The target is a DUF3575 domain-containing protein from a Flavobacteriaceae bacterium, and the sequence used may be just one domain of it. Its binding site spreads across a set of strands, a short helix and neighbouring loops.

Target sequence: MKKLILLFTLLFVITLNAQEQPQETPLVNEIKLNVGYSLLAVPEFSFERILNEESSVGISLAVSIDNDVDLNYILTPYYRFFFGKKHAAGFFIEGNAAVFSEQYNFKNETGFGLGIAVGGKFLSKRNWIGELHLGLGRTLINEDKIAEAYPRVGISIGKRF

The starting design is a 63-residue minibinder with three helices: EKKKKSFADYVFSDDRFEFLLRLMVPFLEVLGENFDPDDPEFGPAYSFFRSLADSFSERRRRR

Predicted complex (target, then binder):
Amino acid sequence: MKKLILLFTLLFVITLNAQEQPQETPLVNEIKLNVGYSLLAVPEFSFERILNEESSVGISLAVSIDNDVDLNYILTPYYRFFFGKKHAAGFFIEGNAAVFSEQYNFKNETGFGLGIAVGGKFLSKRNWIGELHLGLGRTLINEDKIAEAYPRVGISIGKRF
Amino acid sequence: EKKKKSFADYVFSDDRFEFLLRLMVPFLEVLGENFDPDDPEFGPAYSFFRSLADSFSERRRRR
Repeated sequence: MKKLILLFTLLFVITLNAQEQPQETPLVNEIKLNVGYSLLAVPEFSFERILNEESSVGISLAVSIDNDVDLNYILTPYYRFFFGKKHAAGFFIEGNAAVFSEQYNFKNETGFGLGIAVGGKFLSKRNWIGELHLGLGRTLINEDKIAEAYPRVGISIGKRF
Repeated sequence: EKKKKSFADYVFSDDRFEFLLRLMVPFLEVLGENFDPDDPEFGPAYSFFRSLADSFSERRRRR
């Protein structure tokens, strides 16, 4: 008798917990391709996570496939604040950091820097994204061997999901 | 042969930065057809980048 009561109690608790499903979350993830950089043989992809209506964090990775540029890759974690205040979209400012590798004297050198950008994110009703951003950053580590600045420029398309 | 450029020098070189600005024009035109430039959410961003594109086009016409 007592074991059966315990079993029903445990099953009841499990059933109650199974009925508490998480609310369907709003669309908070974005993947984007920098078409501008990609056409310059430096394809860049970004993943962005919306934190609220006014802010997001993300990370961009660009790799060079062109022999005319010293860049091997640049990895850019970033934070954005959106002045539109409704959809994490519209006019924004961005703070970013960059870890990037460039060739110097036939060796790969790694630099680190901090930067800022401004931009506009245009969100369609079907959650497609057009984005423009413009900025630059300053190299803070290894600036003797690697460029003292890095660009943050984008003409991007993407999707929120 | 030319020496390789840093990433910043590559992107901001006259040839490549001009390409990006020229690409931005039709991109902005598509945006302008789909968004109200007076929209409080999108209008300020559209106006900023449109002004930027127009400013660089003006400089190219001057001698």

All structures and effects on binding described here are computed, not measured. Each trial edits the binder and is compared with the parent sequence, meaning the best design so far.

Trial 1. What does K3P do in the binder's N-terminal loop?

Result: Predicted affinity is about the same. Neither lysine nor proline holds a steady contact with the target, which may be why the loss of charge and flexibility passes unnoticed. The edit is not kept.

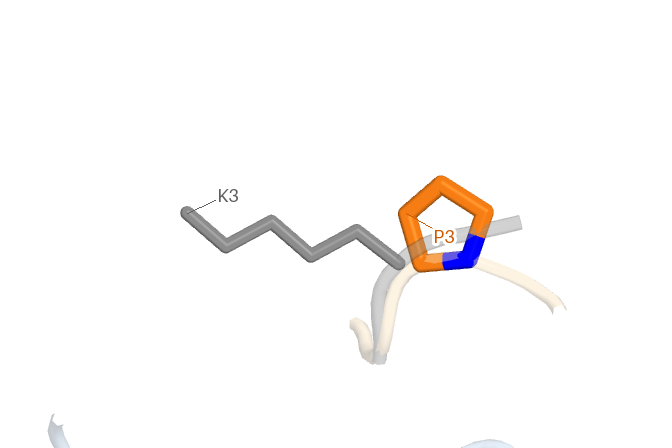
K3P, with no target residue near enough to draw; close-ups show old side chains in gray, new ones in orange and target residues in blue. Each close-up shows one of several predicted models, with close polar atoms joined by dashes; the text counts only contacts that most of the models share.

Trial 2. How does F35K, at the end of helix 2, affect binding?

Result: Predicted affinity hardly moves, and the edit is dropped. The phenylalanine rests against target F122 and L123, whereas lysine only grazes L123. New contacts elsewhere, including binder F27 with target I157, may offset the loss.

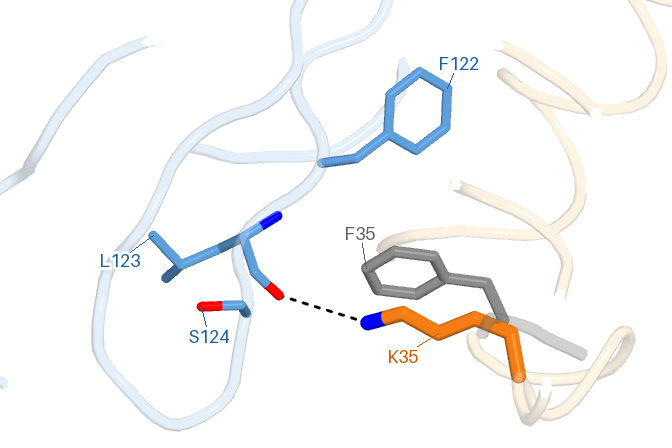
F35K beside target F122, L123 and S124.

Trial 3. What follows from K4N+Y10I+F35H, in the N-terminal loop and helices 1 and 2?

Result: The variant is predicted to bind worse and is discarded. Binder K4 lies along target N67 to D70 and hydrogen-bonds to Q103, but asparagine retains only D70. Isoleucine cannot make binder Y10's hydrogen bonds to target D66 and the L40 backbone. Binder H35 gains one to the target L123 backbone. The lost polar contacts plausibly matter, though no edit is isolated.

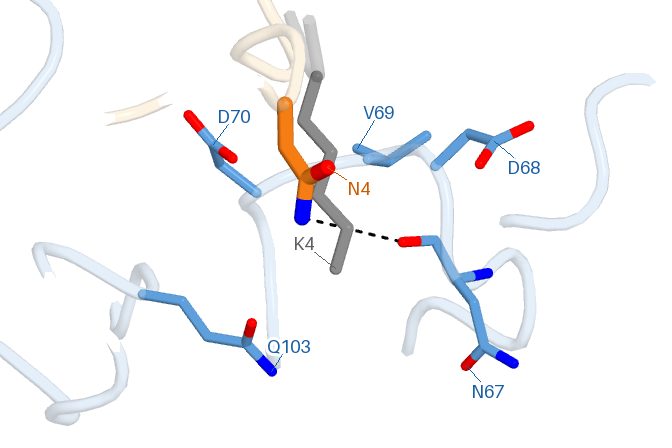
K4N with target N67 to D70 and Q103.

Trial 4. How does S6A+R16M, just before helix 1 and in helix 2, compare?

Result: Predicted affinity is essentially unchanged, so the parent sequence stays. Either residue at binder position 6 merely brushes the target. Methionine preserves binder R16's contact with target L40 but forfeits its salt bridge to D68, suggesting that this charge pair is dispensable.

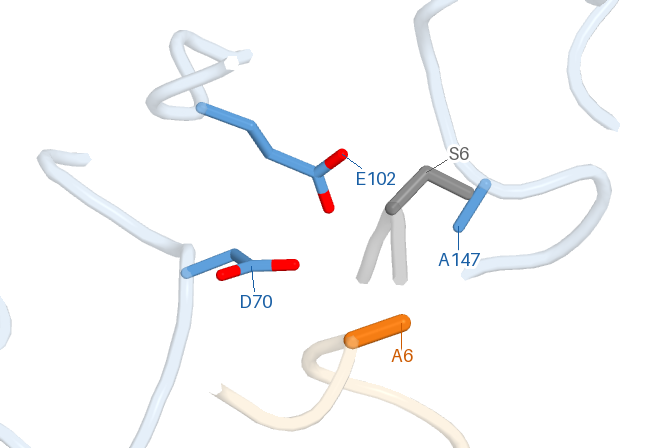
S6A near target D70, E102 and A147.

Trial 5. What is the effect of A8V+R16N+F35L, across helices 1 and 2?

Result: The variant performs like the parent sequence in silico and is not adopted. At binder position 8, valine adds target P151 to alanine's contacts with A149 and Y150. Binder N16 keeps target L40 without the salt bridge, and binder L35 keeps target F122 but not L123. These shifts may be minor, or may cancel.

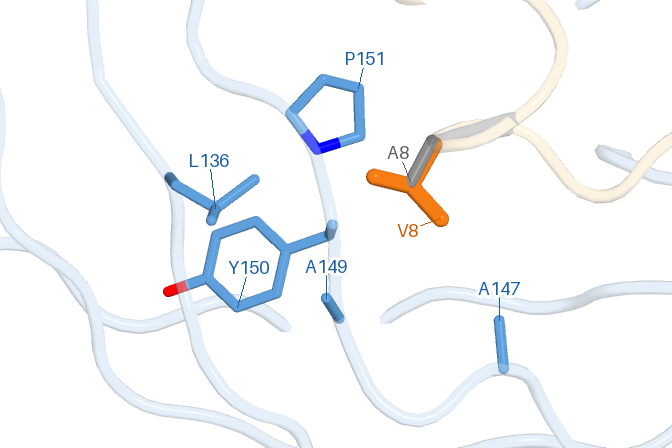
A8V facing target A149, Y150 and P151.

Trial 6. What happens with V11K+F19Q+L52I, one edit in each helix?

Result: Predicted affinity falls, and the edits are dropped. Binder V11 sits against target Y37, P151 and V153, while lysine leaves that hydrophobic patch for V42 and a hydrogen bond to the L40 backbone. Binder Q19 loses phenylalanine's contact with target L39, and position 52 still only skims target L134. Putting polar groups on a nonpolar face is a likely cost, though the edits cannot be separated.

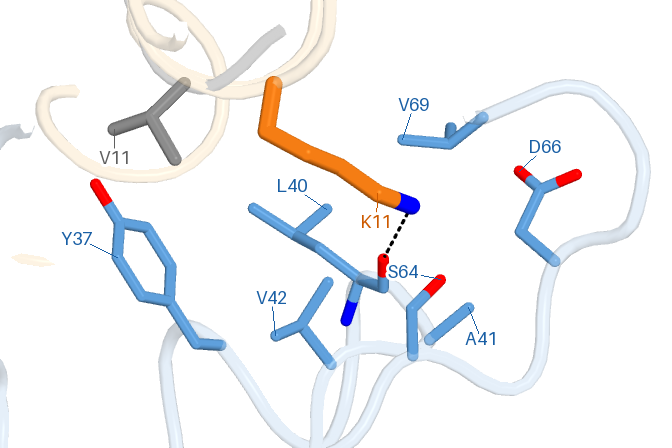
V11K among target Y37, L40, V42 and D66.

Trial 7. What does E1G do at the binder's N-terminus?

Result: Predicted affinity rises, and E1G joins the parent sequence. Neither residue touches the target steadily, and the one gain, binder F42 against target A89, is distant. The contacts do not explain the result, although removing a negative charge might ease the approach to the target's acidic loop.

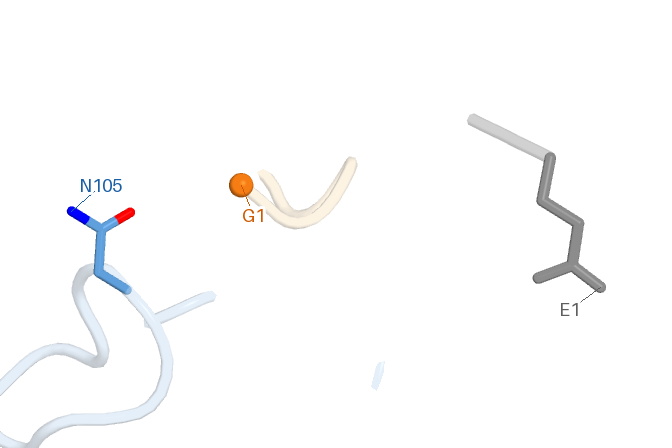
E1G near target N105, with the old binder laid onto the new pose.

Trial 8. How does F7Y fare in helix 1?

Result: The edit is expected to reduce affinity and is not retained. Binder F7 nestles among target Y37, V42, V69, L71 and P151. Tyrosine hydrogen-bonds to target Y37 and reaches I74 and Y150, but loses V42 and V69, while binder F12 leaves target V153. The hydroxyl probably shifts the ring in a pocket better suited to a nonpolar one.

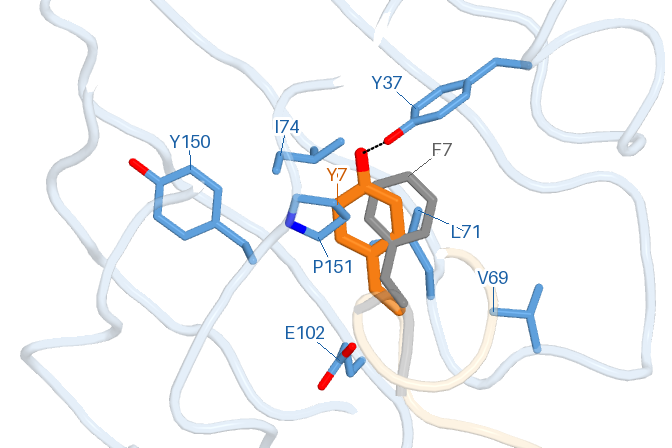
F7Y amid target Y37, V69, L71, I74 and P151.

Trial 9. What comes of K5M+S47D+F49Y, in the N-terminal loop and helix 3?

Result: The variant outperforms the parent sequence in silico, and all three edits are carried forward. Binder position 5 keeps its hydrogen bonds to target D68 and D70, which need only backbone atoms. Position 47 has no steady contact before or after, and Y49 keeps target L132 but loses G119. Hydrophobic contacts appear elsewhere, including binder L28 with target F122 and binder M24 with target I155. A subtle reseating may help, but no single edit can be credited.

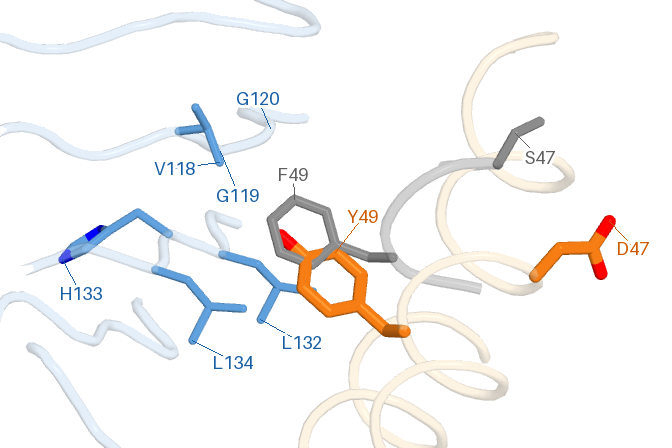
F49Y and S47D, shown with target G119, L132, H133 and L134.

Trial 10. How does K4R+M24A, in the N-terminal loop and helix 2, change things?

Result: Predicted affinity is higher, and both edits enter the parent sequence. Binder R4 keeps lysine's hydrogen bond to target Q103, adds others to the N67 and V69 backbones, and forms a salt bridge with D70. Binder A24 retains target L132 but gives up I155. Arginine's ability to donate several hydrogen bonds suits this acidic loop, though the smaller alanine may also contribute.

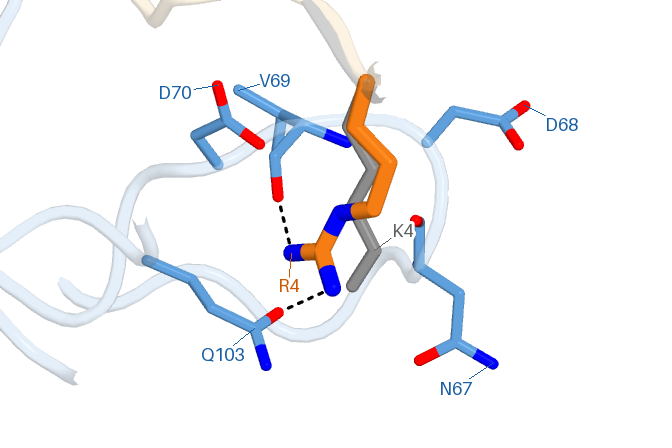
K4R alongside target N67 to D70 and Q103.

Trial 11. What does A8Y+F12Y+F42H do in helices 1 and 3?

Result: Predicted affinity falls sharply, and the variant is set aside. Binder Y8 adds target L136 and P151, Y12 adds target L134 and a hydrogen bond to the G135 backbone, and H42 hydrogen-bonds to the target L123 backbone. Meanwhile, binder A24 loses target L132 and binder L28 loses target F122. The added bulk and polarity may unseat helix 2, so new contacts need not mean a better fit.

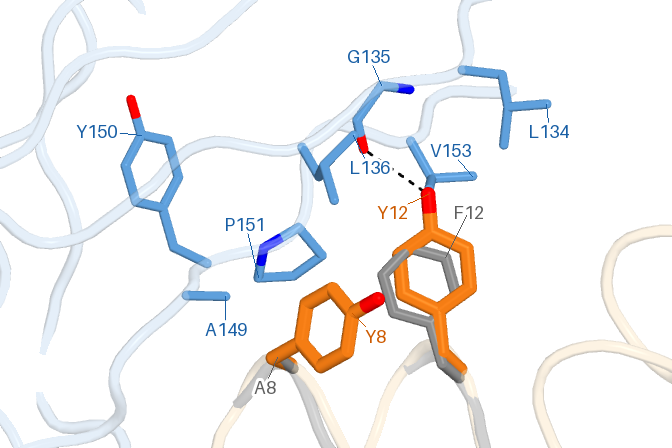
F12Y and A8Y over target L134 to L136 and A149 to P151.

Trial 12. What does A8V do by itself?

Result: Predicted affinity holds level, and the binder keeps its alanine. Valine again adds target P151 to A149 and Y150. There seems to be room for a slightly larger side chain, but no reward for it.

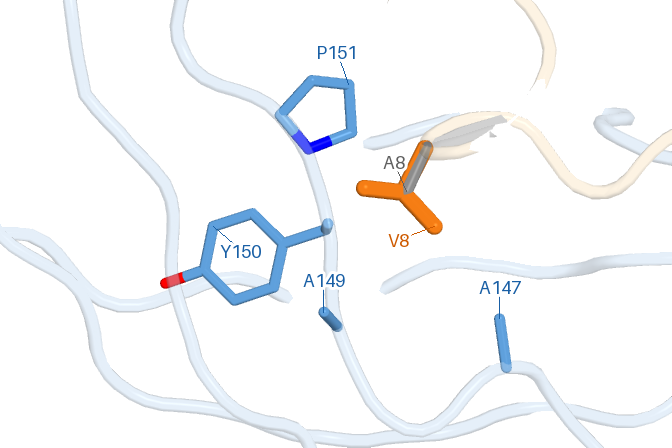
A8V against target A147, A149, Y150 and P151.

Trial 13. What if two N-terminal edits accompany it, as K2H+K3P+A8V?

Result: The variant is predicted to bind about as well as the parent sequence, which stays. Binder positions 2 and 3 previously had no steady contact; now H2 meets target D68 and P3 grazes it. Binder V8 reaches target P151 as before. These peripheral touches appear to add little.

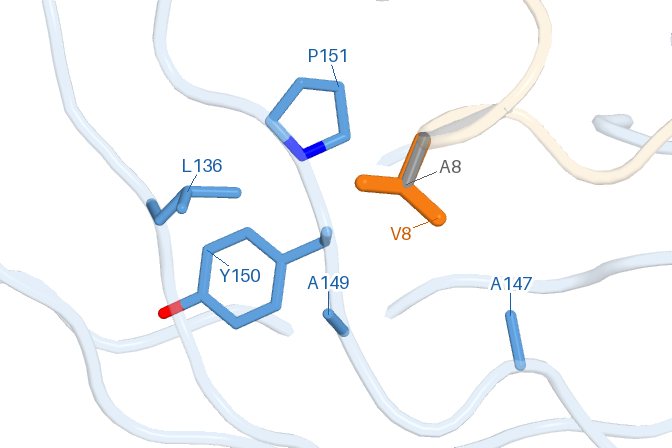
A8V near target L136 and A149 to P151.

Trial 14. How does R16Y+L20N+L52N fare in helices 2 and 3?

Result: The variant badly underperforms in silico and is dropped. It cannot be placed reliably on the target, so its contacts are unknown. In the parent sequence, binder R16 touches target L40, L20 covers target G36 and L40, and L52 skims target L134. Replacing leucines with polar asparagine, which also favors helices less, could disturb the interface or the fold.

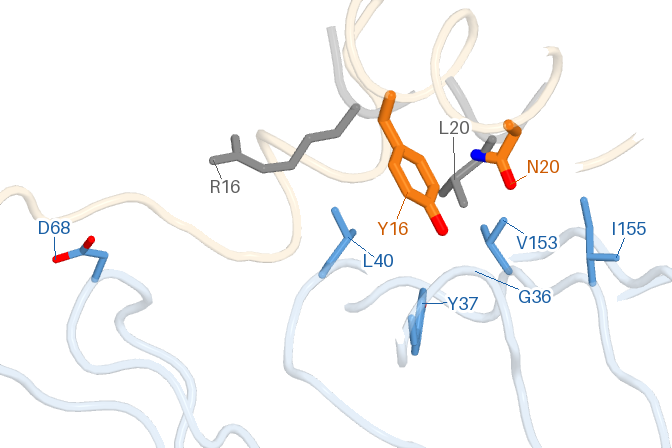
R16Y and L20N with target G36, Y37, L40 and D68.

Trial 15. What follows from F7V+F19Y+L31E, in helices 1 and 2?

Result: Predicted affinity is far lower, no dependable binding arrangement emerges, and the parent sequence stays. Valine probably underfills the pocket that binder F7 occupies. Y19 adds a hydroxyl where phenylalanine meets target L39 and L40, and E31 brings charge where leucine meets target F122 and G130. Any of these could be responsible.

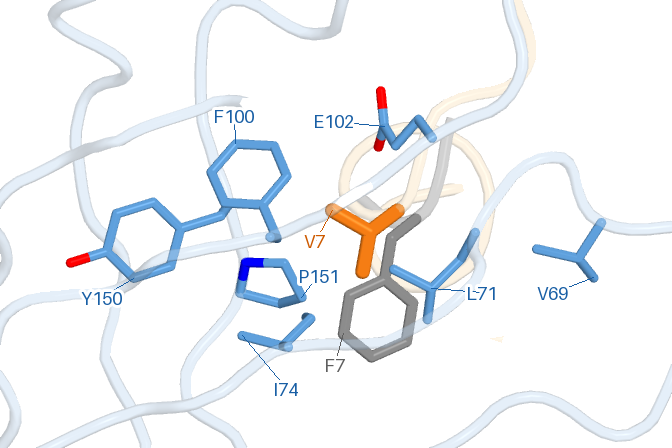
F7V with target V69, L71, I74 and P151.

Trial 16. What is the effect of Y10N+A24V+P40E, in helices 1 and 2 and the loop before helix 3?

Result: The variant is predicted to bind much worse and is discarded. Binder N10 keeps only target V69, losing tyrosine's hydrogen bonds to D66 and the L40 backbone. Binder V24 still touches target L132, and E40 lacks proline's faint contact with target K86. As in trial 3, replacing Y10 coincides with losing the hydrogen bond from binder F7's backbone to target E102. Tyrosine may therefore steady helix 1, though neither trial isolates it.

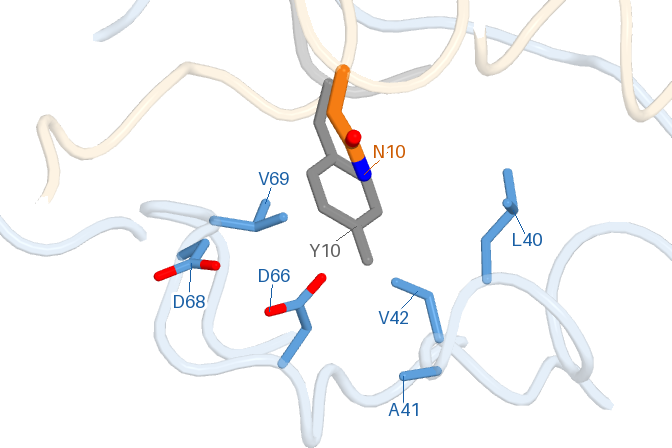
Y10N near target L40, D66, D68 and V69.

Trial 17. What does K2H do alone in the N-terminal loop?

Result: Predicted affinity stays about the same, and the edit is not kept. Neither side chain holds a steady target contact, and a new salt bridge between binder D36 and target K86 brings no evident benefit.

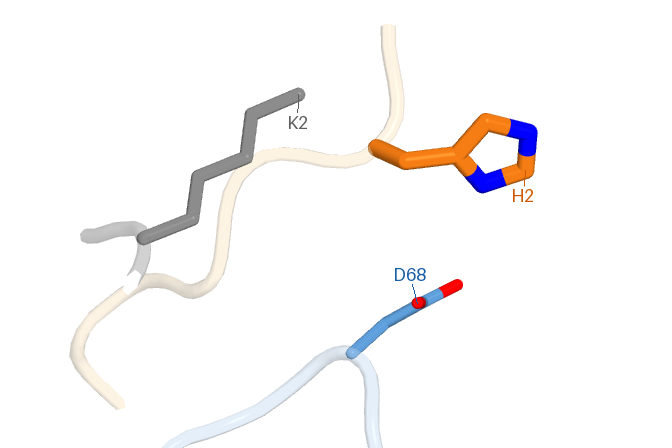
K2H near target D68, with the old binder laid onto the new pose.

Trial 18. How does L23Y+E41Q+L52Y, in helices 2 and 3, compare?

Result: Predicted affinity falls steeply, and the edits are dropped. The model finds no trustworthy placement for this variant. In the parent sequence, binder L23 rests on target I155, E41 lies against target G90 and F91 and hydrogen-bonds to the F91 backbone, and L52 grazes target L134. The tyrosines may crowd the interface, or the lost charge may matter; the cause is unresolved.

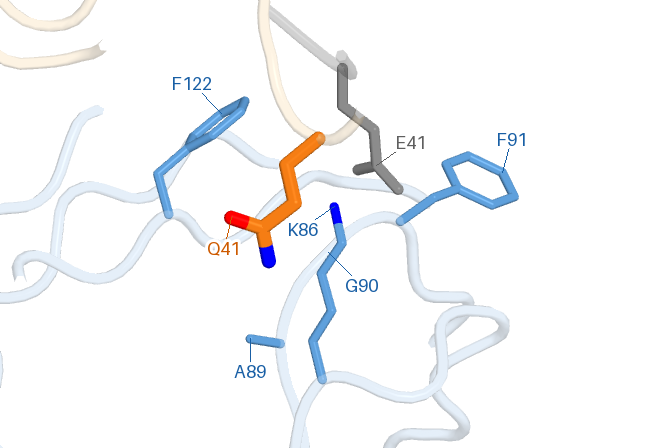
E41Q by target K86, G90 and F91, with the variant laid onto the earlier design's pose.

Trial 19. What happens with A8V+F35L, in helices 1 and 2?

Result: The pair is expected to reduce affinity greatly and is not adopted. A8V makes its usual contacts and was neutral alone in trial 12, which points to F35L. Binder F35 now spans target F122 to S124 and W128 to G130, while leucine reaches only F122. Trials 2 and 5 tolerated replacements when F35 touched only target F122 and L123, so the ring seems to have gained importance as its contacts broadened.

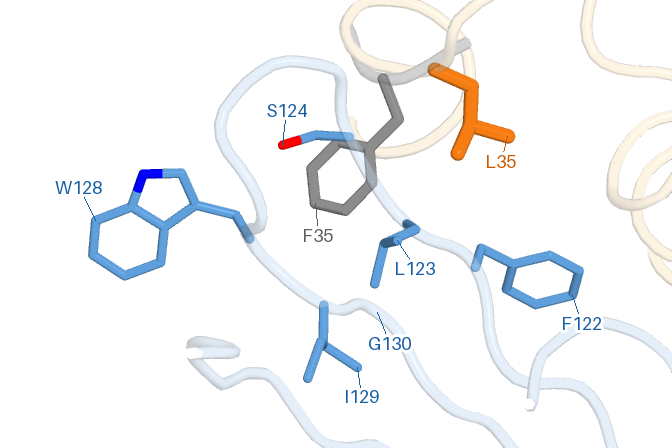
F35L beside target F122 to S124 and W128 to G130.

The best design overall comes from trial 10 and carries E1G+K4R+K5M+M24A+S47D+F49Y. It is predicted to bind far better than the starting design, with a confidently modelled interface.

Final sequence: GKKRMSFADYVFSDDRFEFLLRLAVPFLEVLGENFDPDDPEFGPAYDFYRSLADSFSERRRRR

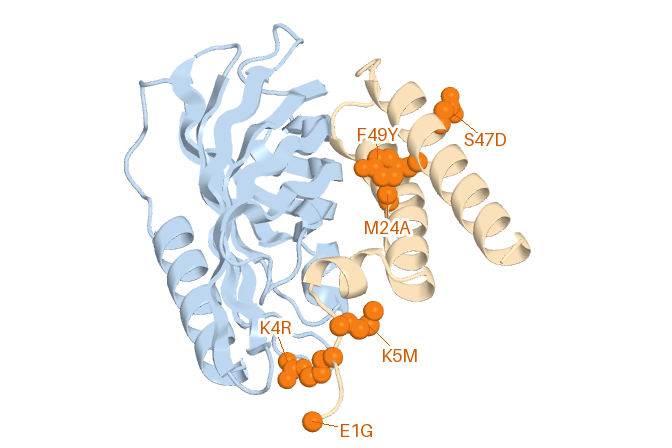
The final complex, with the target in pale blue, the binder in pale orange and side chains that differ from the start as orange spheres.

For this target, the predictions favor a broad hydrophobic face with polar anchors at the acidic loop. At that loop, they favor arginine at binder position 4 for target D70, a backbone at position 5 that pairs with target D68 and D70, and tyrosine at position 10 for target D66 and the L40 backbone. Helix 1 does best with phenylalanine at position 7, a small residue at 8, and nonpolar V11 and F12 against target P151 and V153.

In helix 2, the favored design keeps binder F19 and L20 against target L40, and L23, A24, F27, L28 and L31 along the strands bearing target F122, L132 and I155. It ends that helix with an aromatic ring at position 35, followed by binder E41, F42 and Y49 against target F91, F122 and L132 respectively. Many of these preferences rest on combined edits or on contacts alone.

Binder positions 2 and 3 appear tolerant, and glycine is preferred to glutamate at position 1. The predictions argue against a hydroxyl on F7, shrinking Y10 or the well-seated F35, and adding charge, polarity or much bulk to the hydrophobic face, even when doing so creates a new hydrogen bond.